The surface this antibody fragment covers is a helical stretch of a small bacterial protein, together with the strands and loops beside it. The target is an ABM domain-containing protein from Pseudomonadota, and the sequence may be just one domain of it.

Target sequence: MTAMNVVHMRVKPGKEDDYVRLHQEMDIRSMPGGRNFWLIRSGERSFVVVGEWDSLEAMANARPAMVANLDKLRPLLEDLGGGRGLTEPWSGEVSLHVKP

Starting heavy-chain and light-chain variable domains: VH: QVQLQESGPGLVKPSETLSLTCTVSGGSVSSKDVLWGWIRQPPGKGLEWIGSIKNGEKTDYNPSLKSRVTISVDTSKNQFSLKMNSMTAADTAVYYCARNGEKKKKKKKKKNFNYFKYWGQGTLVTVSS VL: QSALTQPPSVSGAPGQRVAISCTGSSAKVFAFSAVHWYQQLPRTAPKLLIYGFKKRPSGVPDRFSGSQSGTSASLVITGLQPEDEADYFCQSLPGFDDHMVFGTGTKVTVL

Here is the predicted structure of the unmutated complex.
């Protein structure tokens, strides 16, 4: 069953282009079970990463690679506040997919 | 077959430091990509992860305990240890040492599951005056 | 700190099916994380029962199965037997932290 993850991050002032460049350089095709990945710019310094996966298991197996990629991004990120740290993630199985 | 055995005092006075040792047999404490952990269980309550050590040097600790916990490895004795400062009655628990399961290496894929397959029998530590 | 919530107890007669839920209390629980299950018989150490959502270690009967849907994971015991009377704990990692979290525990009683 298709699974997805959504991760909100806020980038330090002046680091937005570097943040996007690092994502462009990441080899997402090396993550087995990954389908599509999007980087959404939801504000001047606000970004949301969306990943689509073959299954929850495929997504969980990719955790070491995803943490390694996050480690490269951490110097560019600022704390989200309220105890959230540098990232605010959501994930789960797709319960409803409506196609046009 | 990997086996783990906890050793240390069964009684600790309030404010003192707990020191526990886990002796490893049937494997090496230095094994690459192996995770060694400490978990505790207050009587009649659930399990609490205290911390883990990987490759003899990389430690992770439960944030609520981090300020008073140290985990270390002694390769010459094939042991890893827990020190916990400033013990209180709330720290009375059975303490377990544990190791993760072996990773299956496939040619191009490394799986990293943070779970404990091998457990010691546990040792009760009572904090009392 | 994040918690994994389990029902305090479930019960069933021999041969019945019981299910134990494991539910995260915050958005970070289960993100990018497999769920693992442990059985703890009275006065013994926990024993790994299910890992990586649904995989069974050697020696664990196939009447134990694990699944995950949305933000909840489940352990299912079919054909309940007297020796299954134990405490059961789920375990995962919150978000991108390697800080392990155990569930609150469920006592299974065989009637």
């Amino acid at each position: 069953m298709t699974a997805m993850n959504v991760v909100h991050m806020r980038v330090k002032p002046g680091k937005e282009d570097d943040y996007v460049r690092l994502h462009q350089e990441m080899d997402i095709r090396s993550m087995p079970g990954g389908r599509n990945f999007w980087l959404i710019r939801s504000g001047e310094r606000s970004f949301v990463v969306v990943g689509e996966w073959d299954s929850l298991e495929a997504m969980a197996n990719a955790r070491p690679a995803m943490v390694a990629n996050l480690d490269k991004l951490r110097p560019l990120l600022e704390d989200l506040g309220g105890g959230r740290g540098l990232t605010e993630p959501w994930s789960g199985e797709v319960s409803l997919h409506v196609k046009p | 077959q990997v086996q783990l055995q906890e050793s240390g005092p069964g009684l600790v006075k309030p404010s003192e430091t707990l020191s526990l040792t886990c002796t490893v047999s049937g494997g090496s404490v230095s094994s690459k990509d192996v995770l060694w952990g400490w978990i505790r269980q207050p009587p009649g309550k659930g399990l609490e992860w205290i911390g883990s050590i990987k490759n003899g040097e990389k430690t992770d600790y439960n944030p609520s305990l981090k300020s008073r916990v140290t985990i270390s490895v002694d390769t010459s004795k094939n042991q890893f240890s827990l020190k916990m400062n400033s013990m209180t009655a709330a720290d009375t628990a059975v303490y377990y040492c544990a190791r993760n399961g072996e990773k299956k290496k496939k040619k191009k894929k490394k799986k990293n599951f943070n779970y404990f397959k091998y457990w010691g029998q546990g040792t009760l530590v009572t904090v009392s005056s | 700190q994040s918690a994994l919530t389990q029902p305090p107890s479930v019960s069933g007669a021999p041969g019945q099916r019981v299910a134990i839920s494991c539910t995260g209390s915050s958005a970070k629980v289960f993100a990018f994380s497999a769920v693992h299950w442990y059985q703890q018989l009275p006065r013994t150490a926990p024993k790994l029962l299910i890992y990586g959502f649904k995989k069974r270690p050697s020696g664990v009967p196939d009447r134990f199965s694990g699944s995950q849907s949305g933000t909840s994971a489940s352990l299912v015991i079919t054909g309940l037997q007297p020796e299954d009377e134990a405490d059961y704990f789920c375990q995962s990692l919150p978000g991108f932290d390697d800080h392990m979290v155990f569930g609150t525990g469920t006592k299974v009683t065989v009637l």

Residues are numbered sequentially along each chain, not by an antibody scheme. Every structure here is modelled, and every effect on binding is a computed judgment of that model, not a measurement. The starting design has no reliably predicted position on the target, and it serves as the best design so far until a mutant outperforms it.

The first mutant is light-chain F32A + F53I, in CDR-L1 and CDR-L2. With the starting position unresolved, neither phenylalanine has contacts to describe. Predicted affinity increases, and both edits are carried forward. The antibody now settles on the target: light-chain A32 rests against target M59 and makes backbone hydrogen bonds to R63 and S91, while light-chain I53 lies against target L56 and E57. A small side chain at 32 probably lets the loop's backbone come close, and isoleucine suits the hydrophobic L56, though their contributions cannot be separated.

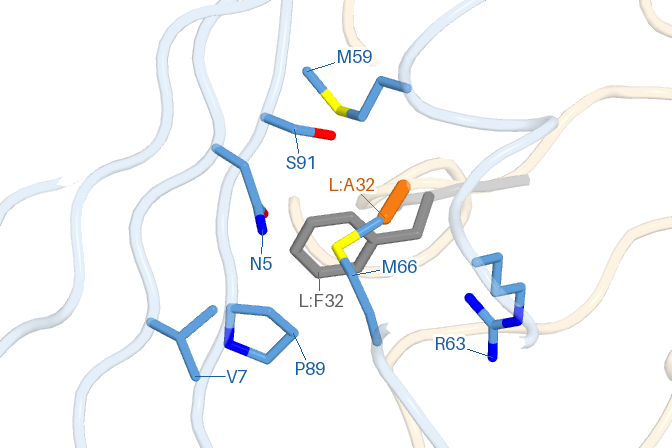
Light-chain F32A among target M59, R63, M66, P89 and S91, with the old side chain in gray, the new one in orange and target residues in blue. Here and below, any dashes link polar atoms that lie close in one sampled model; the description keeps to bonds found in a majority of the models.

Next comes heavy-chain K106V + light-chain I53R. The lysine, in CDR-H3, has no consistent partner, while the isoleucine touches target L56 and E57. Computed binding goes down sharply, and the antibody can no longer be placed reliably. Arginine might seem a match for E57, but it replaces a compact hydrophobic group beside L56 with a long, charged one. That is a plausible cause, although the heavy-chain edit may also contribute.

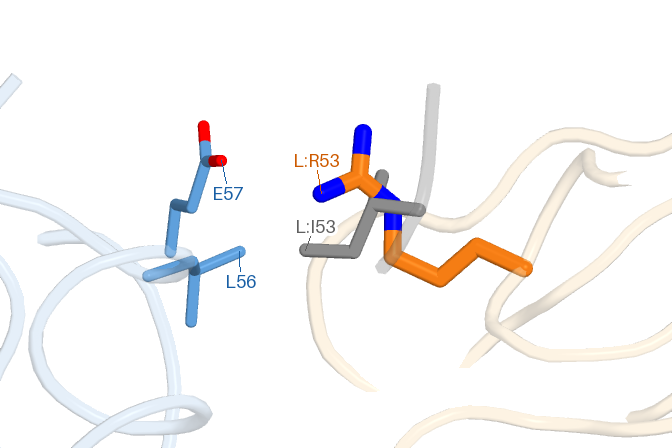
Light-chain I53R beside target L56 and E57.

Light-chain S33I + L93Y changes a CDR-L1 serine that grazes target A60 and R63, and a CDR-L3 leucine that leans on R63. The pair is computed to be strongly unfavorable, and no dependable binding mode remains. Both replacements are larger and sit by the same arginine, so crowding is a reasonable guess.

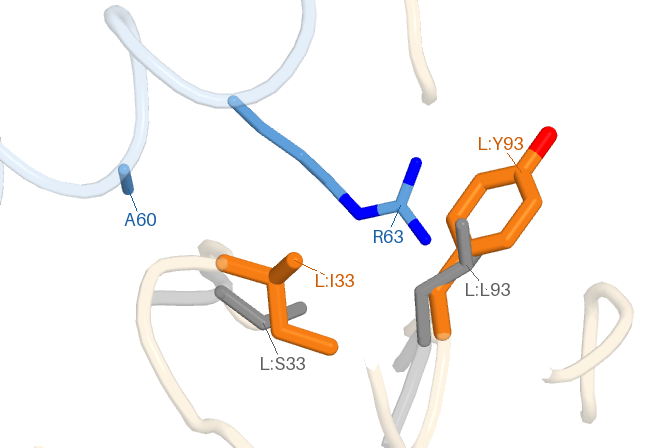
Light-chain S33I and L93Y near target A60 and R63.

In light-chain F30L + A31R + P94E, the phenylalanine's backbone hydrogen-bonds to target S91, the alanine sits against P89 and W90, and the proline brushes R63. This mutant comes out far behind in the prediction, with its placement unresolved. A long, charged arginine seems a poor fit for alanine's nonpolar spot against the strand, but any of the edits could be responsible.

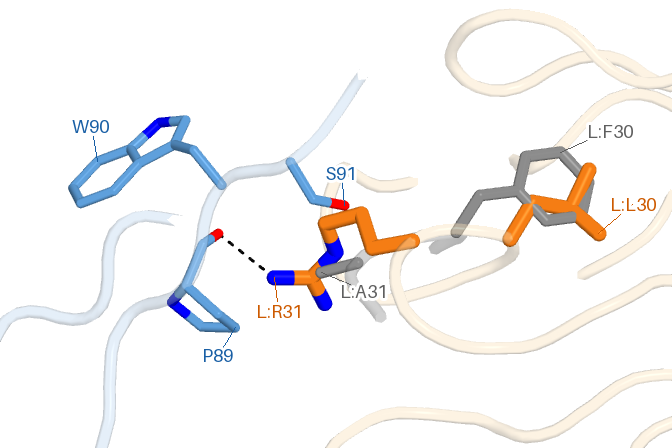
Light-chain A31R and F30L beside target P89, W90 and S91.

Light-chain I53R + F96W again replaces the isoleucine touching target L56 and E57. It also alters a CDR-L3 phenylalanine that contacts target R63, V67, L70 and P89 and makes a backbone hydrogen bond to R74. Predicted affinity decreases steeply, and the complex loses its defined arrangement. Tryptophan may be too bulky for this patch. However, I53R has now appeared in two such collapses and could account for both.

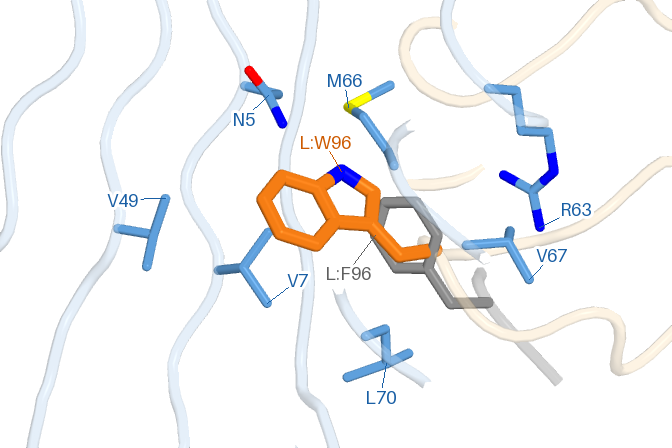
Light-chain F96W among target V7, R63, M66, V67 and L70.

Heavy-chain K110Y + light-chain P94L replaces a CDR-H3 lysine with no regular contact and the proline that skims target R63. The combination is predicted to boost binding and becomes the best design so far. Heavy-chain Y110 lies against target P32, N61 and A62, whereas light-chain L94 finds no lasting partner. Hydrogen bonds appear from heavy-chain K103 to target N61 and from light-chain K28 to the backbone of target R84. Light-chain A32 gains M66 but loses its bond to R63, and light-chain A31 leaves W90. The tyrosine's broad ring probably helps by covering new surface, though removing the proline may also reshape CDR-L3.

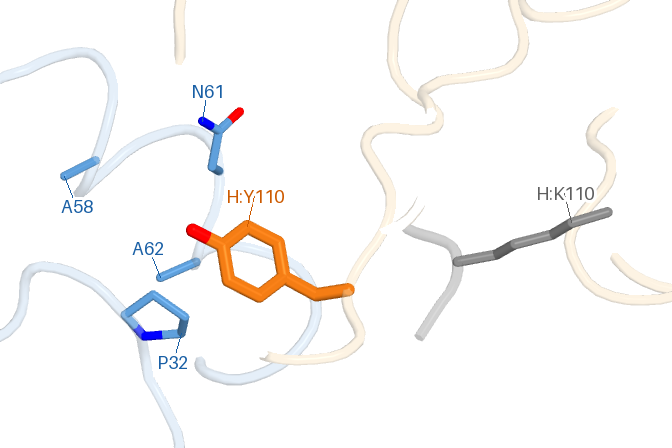
Heavy-chain K110Y near target P32, A58, N61 and A62, with the earlier binder superimposed on the new pose.

Heavy-chain Y110L + light-chain G52L alters that tyrosine, which touches target P32, N61 and A62, and a CDR-L2 glycine at the fringe of E57. Computed binding goes down. Heavy-chain L110 trades the ring's partners for target A65, and light-chain L52 only brushes E57 and N61. A flat aromatic group seems to cover this site better than leucine, although losing the flexible glycine may cost something too.

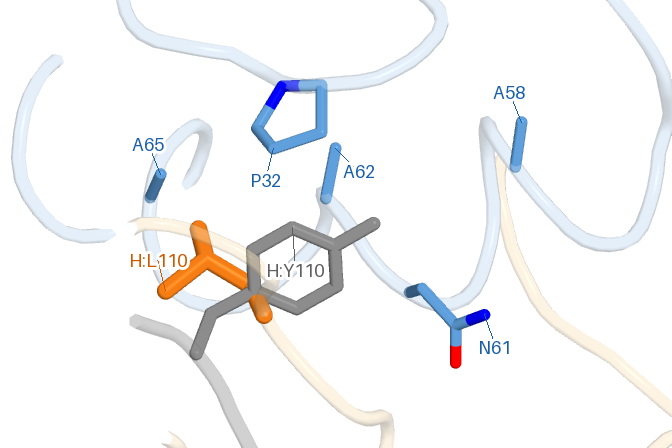
Heavy-chain Y110L near target P32, N61, A62 and A65.

Light-chain A34S + D98S edits an alanine in faint contact with target A60 and a CDR-L3 aspartate that forms a salt bridge with R63. The pair is predicted to diminish binding severely, leaving the antibody without a settled position. Serine cannot offset the arginine's positive charge, so the missing salt bridge is the likelier cause.

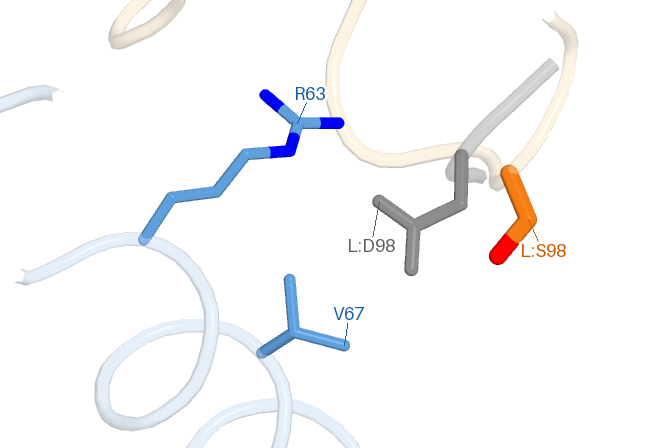
Light-chain D98S beside target R63 and V67.

Light-chain G95Y + D98W replaces the same salt-bridging aspartate, along with a glycine whose backbone hydrogen-bonds to target R63. Predicted affinity decreases by a wide margin, and again no trustworthy complex emerges. Large rings may distort a loop that fits closely around the arginine. With D98 replaced by a small residue or a large one, the result is similar, which points toward its charge, though neither edit stands alone.

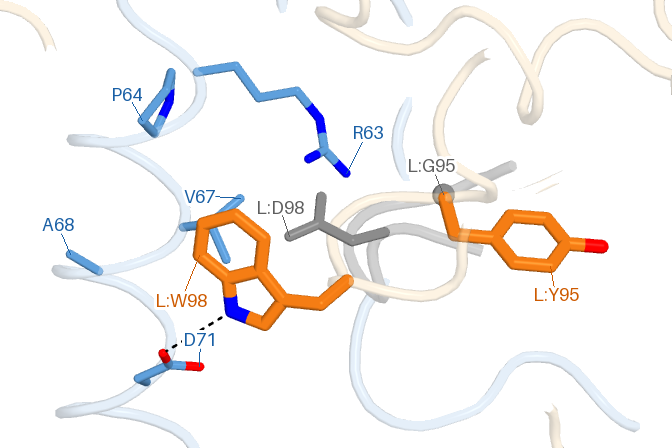
Light-chain D98W and G95Y near target R63, P64, V67 and D71.

Heavy-chain K32S + heavy-chain N100S + light-chain H99I changes residues in CDR-H1, CDR-H3 and CDR-L3, none in sustained contact with the target. The mutant comes out ahead in the prediction, and all three edits are kept. The new residues make no sustained contact either, but CDR-H3 shifts. Heavy-chain N112 gains a backbone hydrogen bond to target N61 and heavy-chain F113 meets P64, while heavy-chain K103 and Y110 let go of N61. Direct contacts do not explain the gain, which may come from loop shape.

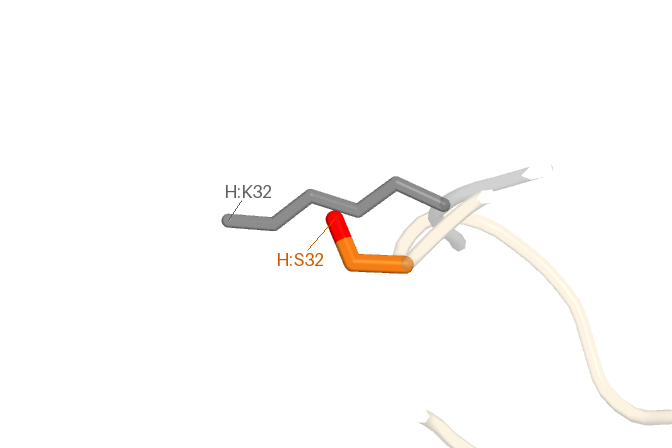
Heavy-chain K32S, with no target residue near enough to be drawn.

In light-chain A32G + K55H, the alanine touches target M59 and M66 and bonds through its backbone to S91, while the CDR-L2 lysine has no fixed partner. The change is computed to be unfavorable. Light-chain G32 makes backbone hydrogen bonds to target R63 and S91 but loses both methionines, and light-chain A31 gives up a backbone bond to R63. Light-chain H55 touches and hydrogen-bonds to target E57. Taken with the original phenylalanine, this suggests that position 32 needs to be small yet still benefits from a methyl group.

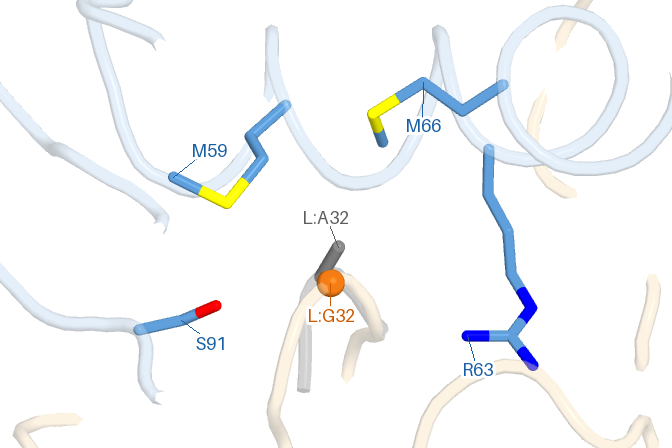
Light-chain A32G among target M59, R63, M66 and S91.

Light-chain S33V + K54R swaps a serine now resting against target R63 and a lysine that forms a salt bridge with E57. Here predicted affinity decreases. Both new residues keep those interactions. Light-chain F30 gains a backbone bond to target S91 and light-chain F96 reaches V67, but heavy-chain F113 loses P64. The contacts give no clear reason, although valine, like isoleucine earlier, puts a branched hydrophobic group next to R63.

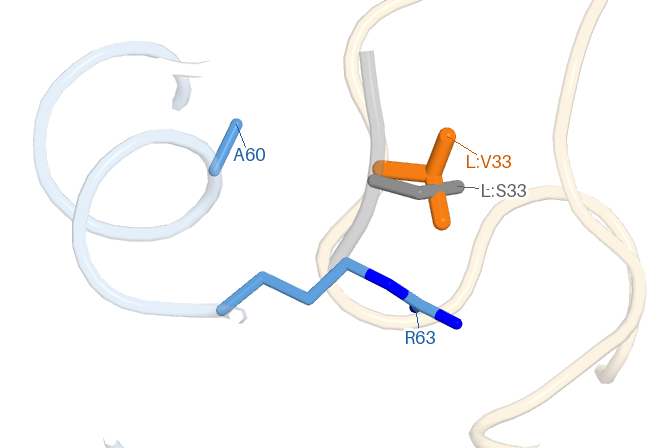
Light-chain S33V beside target A60 and R63.

Light-chain S33D + F96M edits that same serine against target R63, plus the phenylalanine that now touches V7, L70 and P89 and bonds through its backbone to R74. Computed binding goes up, making this the best design so far. Light-chain D33 stays against R63, where its negative charge probably suits the arginine even though no salt bridge is modelled. Light-chain M96 keeps the R74 bond and lies on target T87 and P89, perhaps fitting more flexibly than a ring. Heavy-chain K58 gains a salt bridge with target D71, heavy-chain K109 takes over target P32 as Y110 moves to P64, and light-chain A32 leaves M59.

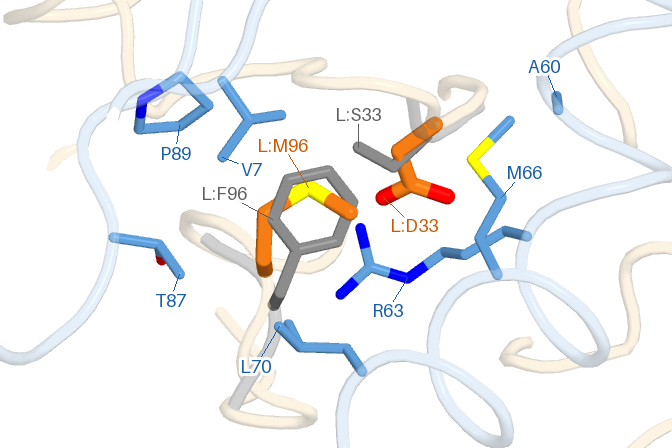
Light-chain F96M and S33D near target V7, R63, L70, T87 and P89.

Heavy-chain V34L + light-chain D33S changes a CDR-H1 valine with no persistent contact and reverts the aspartate lying against target R63. This mutant falls behind in the prediction. The leucine stays out of contact, and the serine only grazes target A60 and R63. Also lost are the heavy-chain K58 salt bridge, the heavy-chain K109 contact with target P32, and a backbone bond from light-chain D97 to R63. This supports a role for D33, provided V34L does little.

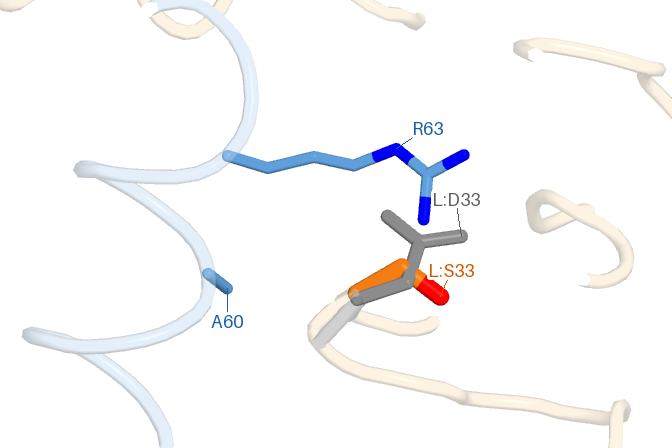
Light-chain D33S beside target A60 and R63.

Heavy-chain V29I + light-chain K55H replaces two residues that do not regularly touch the target. The pair is predicted to diminish binding. The isoleucine remains unengaged, light-chain H55 again hydrogen-bonds to target E57, and light-chain A32 regains M59. Meanwhile heavy-chain K58 loses target D71 and heavy-chain Y110 loses P64. Both mutants carrying K55H fare worse, a reminder that a new hydrogen bond need not improve the whole interface.

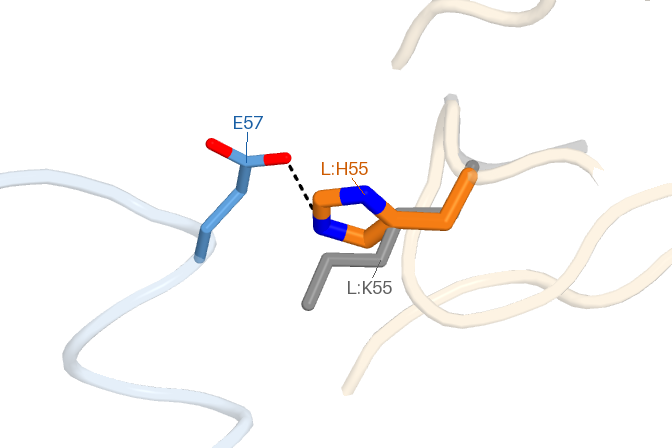
Light-chain K55H beside target E57.

Heavy-chain F113Y + light-chain A31V enlarges a phenylalanine lying on target P64 and an alanine that touches P89 and bonds through its backbone to R63. The edits are computed to be unfavorable. Both residues keep their partners, yet heavy-chain K58 parts from target D71, heavy-chain K109 from P32 and light-chain A27 from W90. The added bulk may nudge the antibody enough to open the edges of the interface.

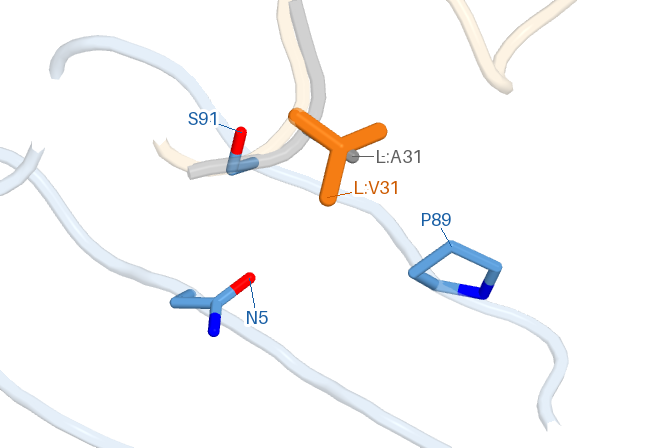
Light-chain A31V near target N5, P89 and S91.

The best design overall is the one reached with light-chain S33D + F96M. It also carries light-chain F32A + F53I + P94L + H99I and heavy-chain K32S + N100S + K110Y. Its predicted binding is far better than that of the start, though confidence in the modelled interface is only moderate.

Final sequences: VH: QVQLQESGPGLVKPSETLSLTCTVSGGSVSSSDVLWGWIRQPPGKGLEWIGSIKNGEKTDYNPSLKSRVTISVDTSKNQFSLKMNSMTAADTAVYYCARSGEKKKKKKKYKNFNYFKYWGQGTLVTVSS VL: QSALTQPPSVSGAPGQRVAISCTGSSAKVFAADAVHWYQQLPRTAPKLLIYGIKKRPSGVPDRFSGSQSGTSASLVITGLQPEDEADYFCQSLLGMDDIMVFGTGTKVTVL

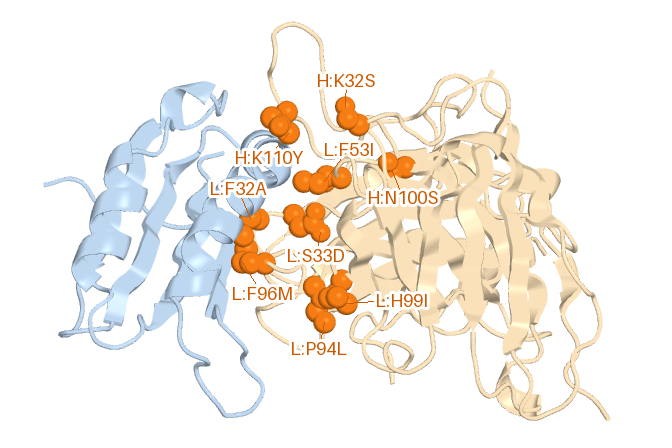
The whole final complex, with the target in pale blue, the binder in pale orange and side chains that differ from the start as orange spheres.

Above all, the predictions favor a close fit around target R63. Light-chain D98 supplies the salt bridge, D33 and L93 lie against the arginine, and the backbones of light-chain A31, G95 and D97 hydrogen-bond to it. They also favor alanines at light-chain 31 and 32, against target P89 and M66, a compact hydrophobic residue at light-chain 53 beside target L56, and a flexible one at light-chain 96 over target T87 and P89. Aromatic rings at heavy-chain 110 and 113 cover target P64. Complementary charges complete the rim, with light-chain K54 at target E57, light-chain D97 at R74 and heavy-chain K58 at D71.

Since every mutant combines edits, the cautions are inferences. The predictions argue against removing the acid at light-chain 98, adding hydrophobic bulk around target R63, enlarging light-chain 31, trimming light-chain 32 to glycine, or placing arginine at light-chain 53 or histidine at light-chain 55.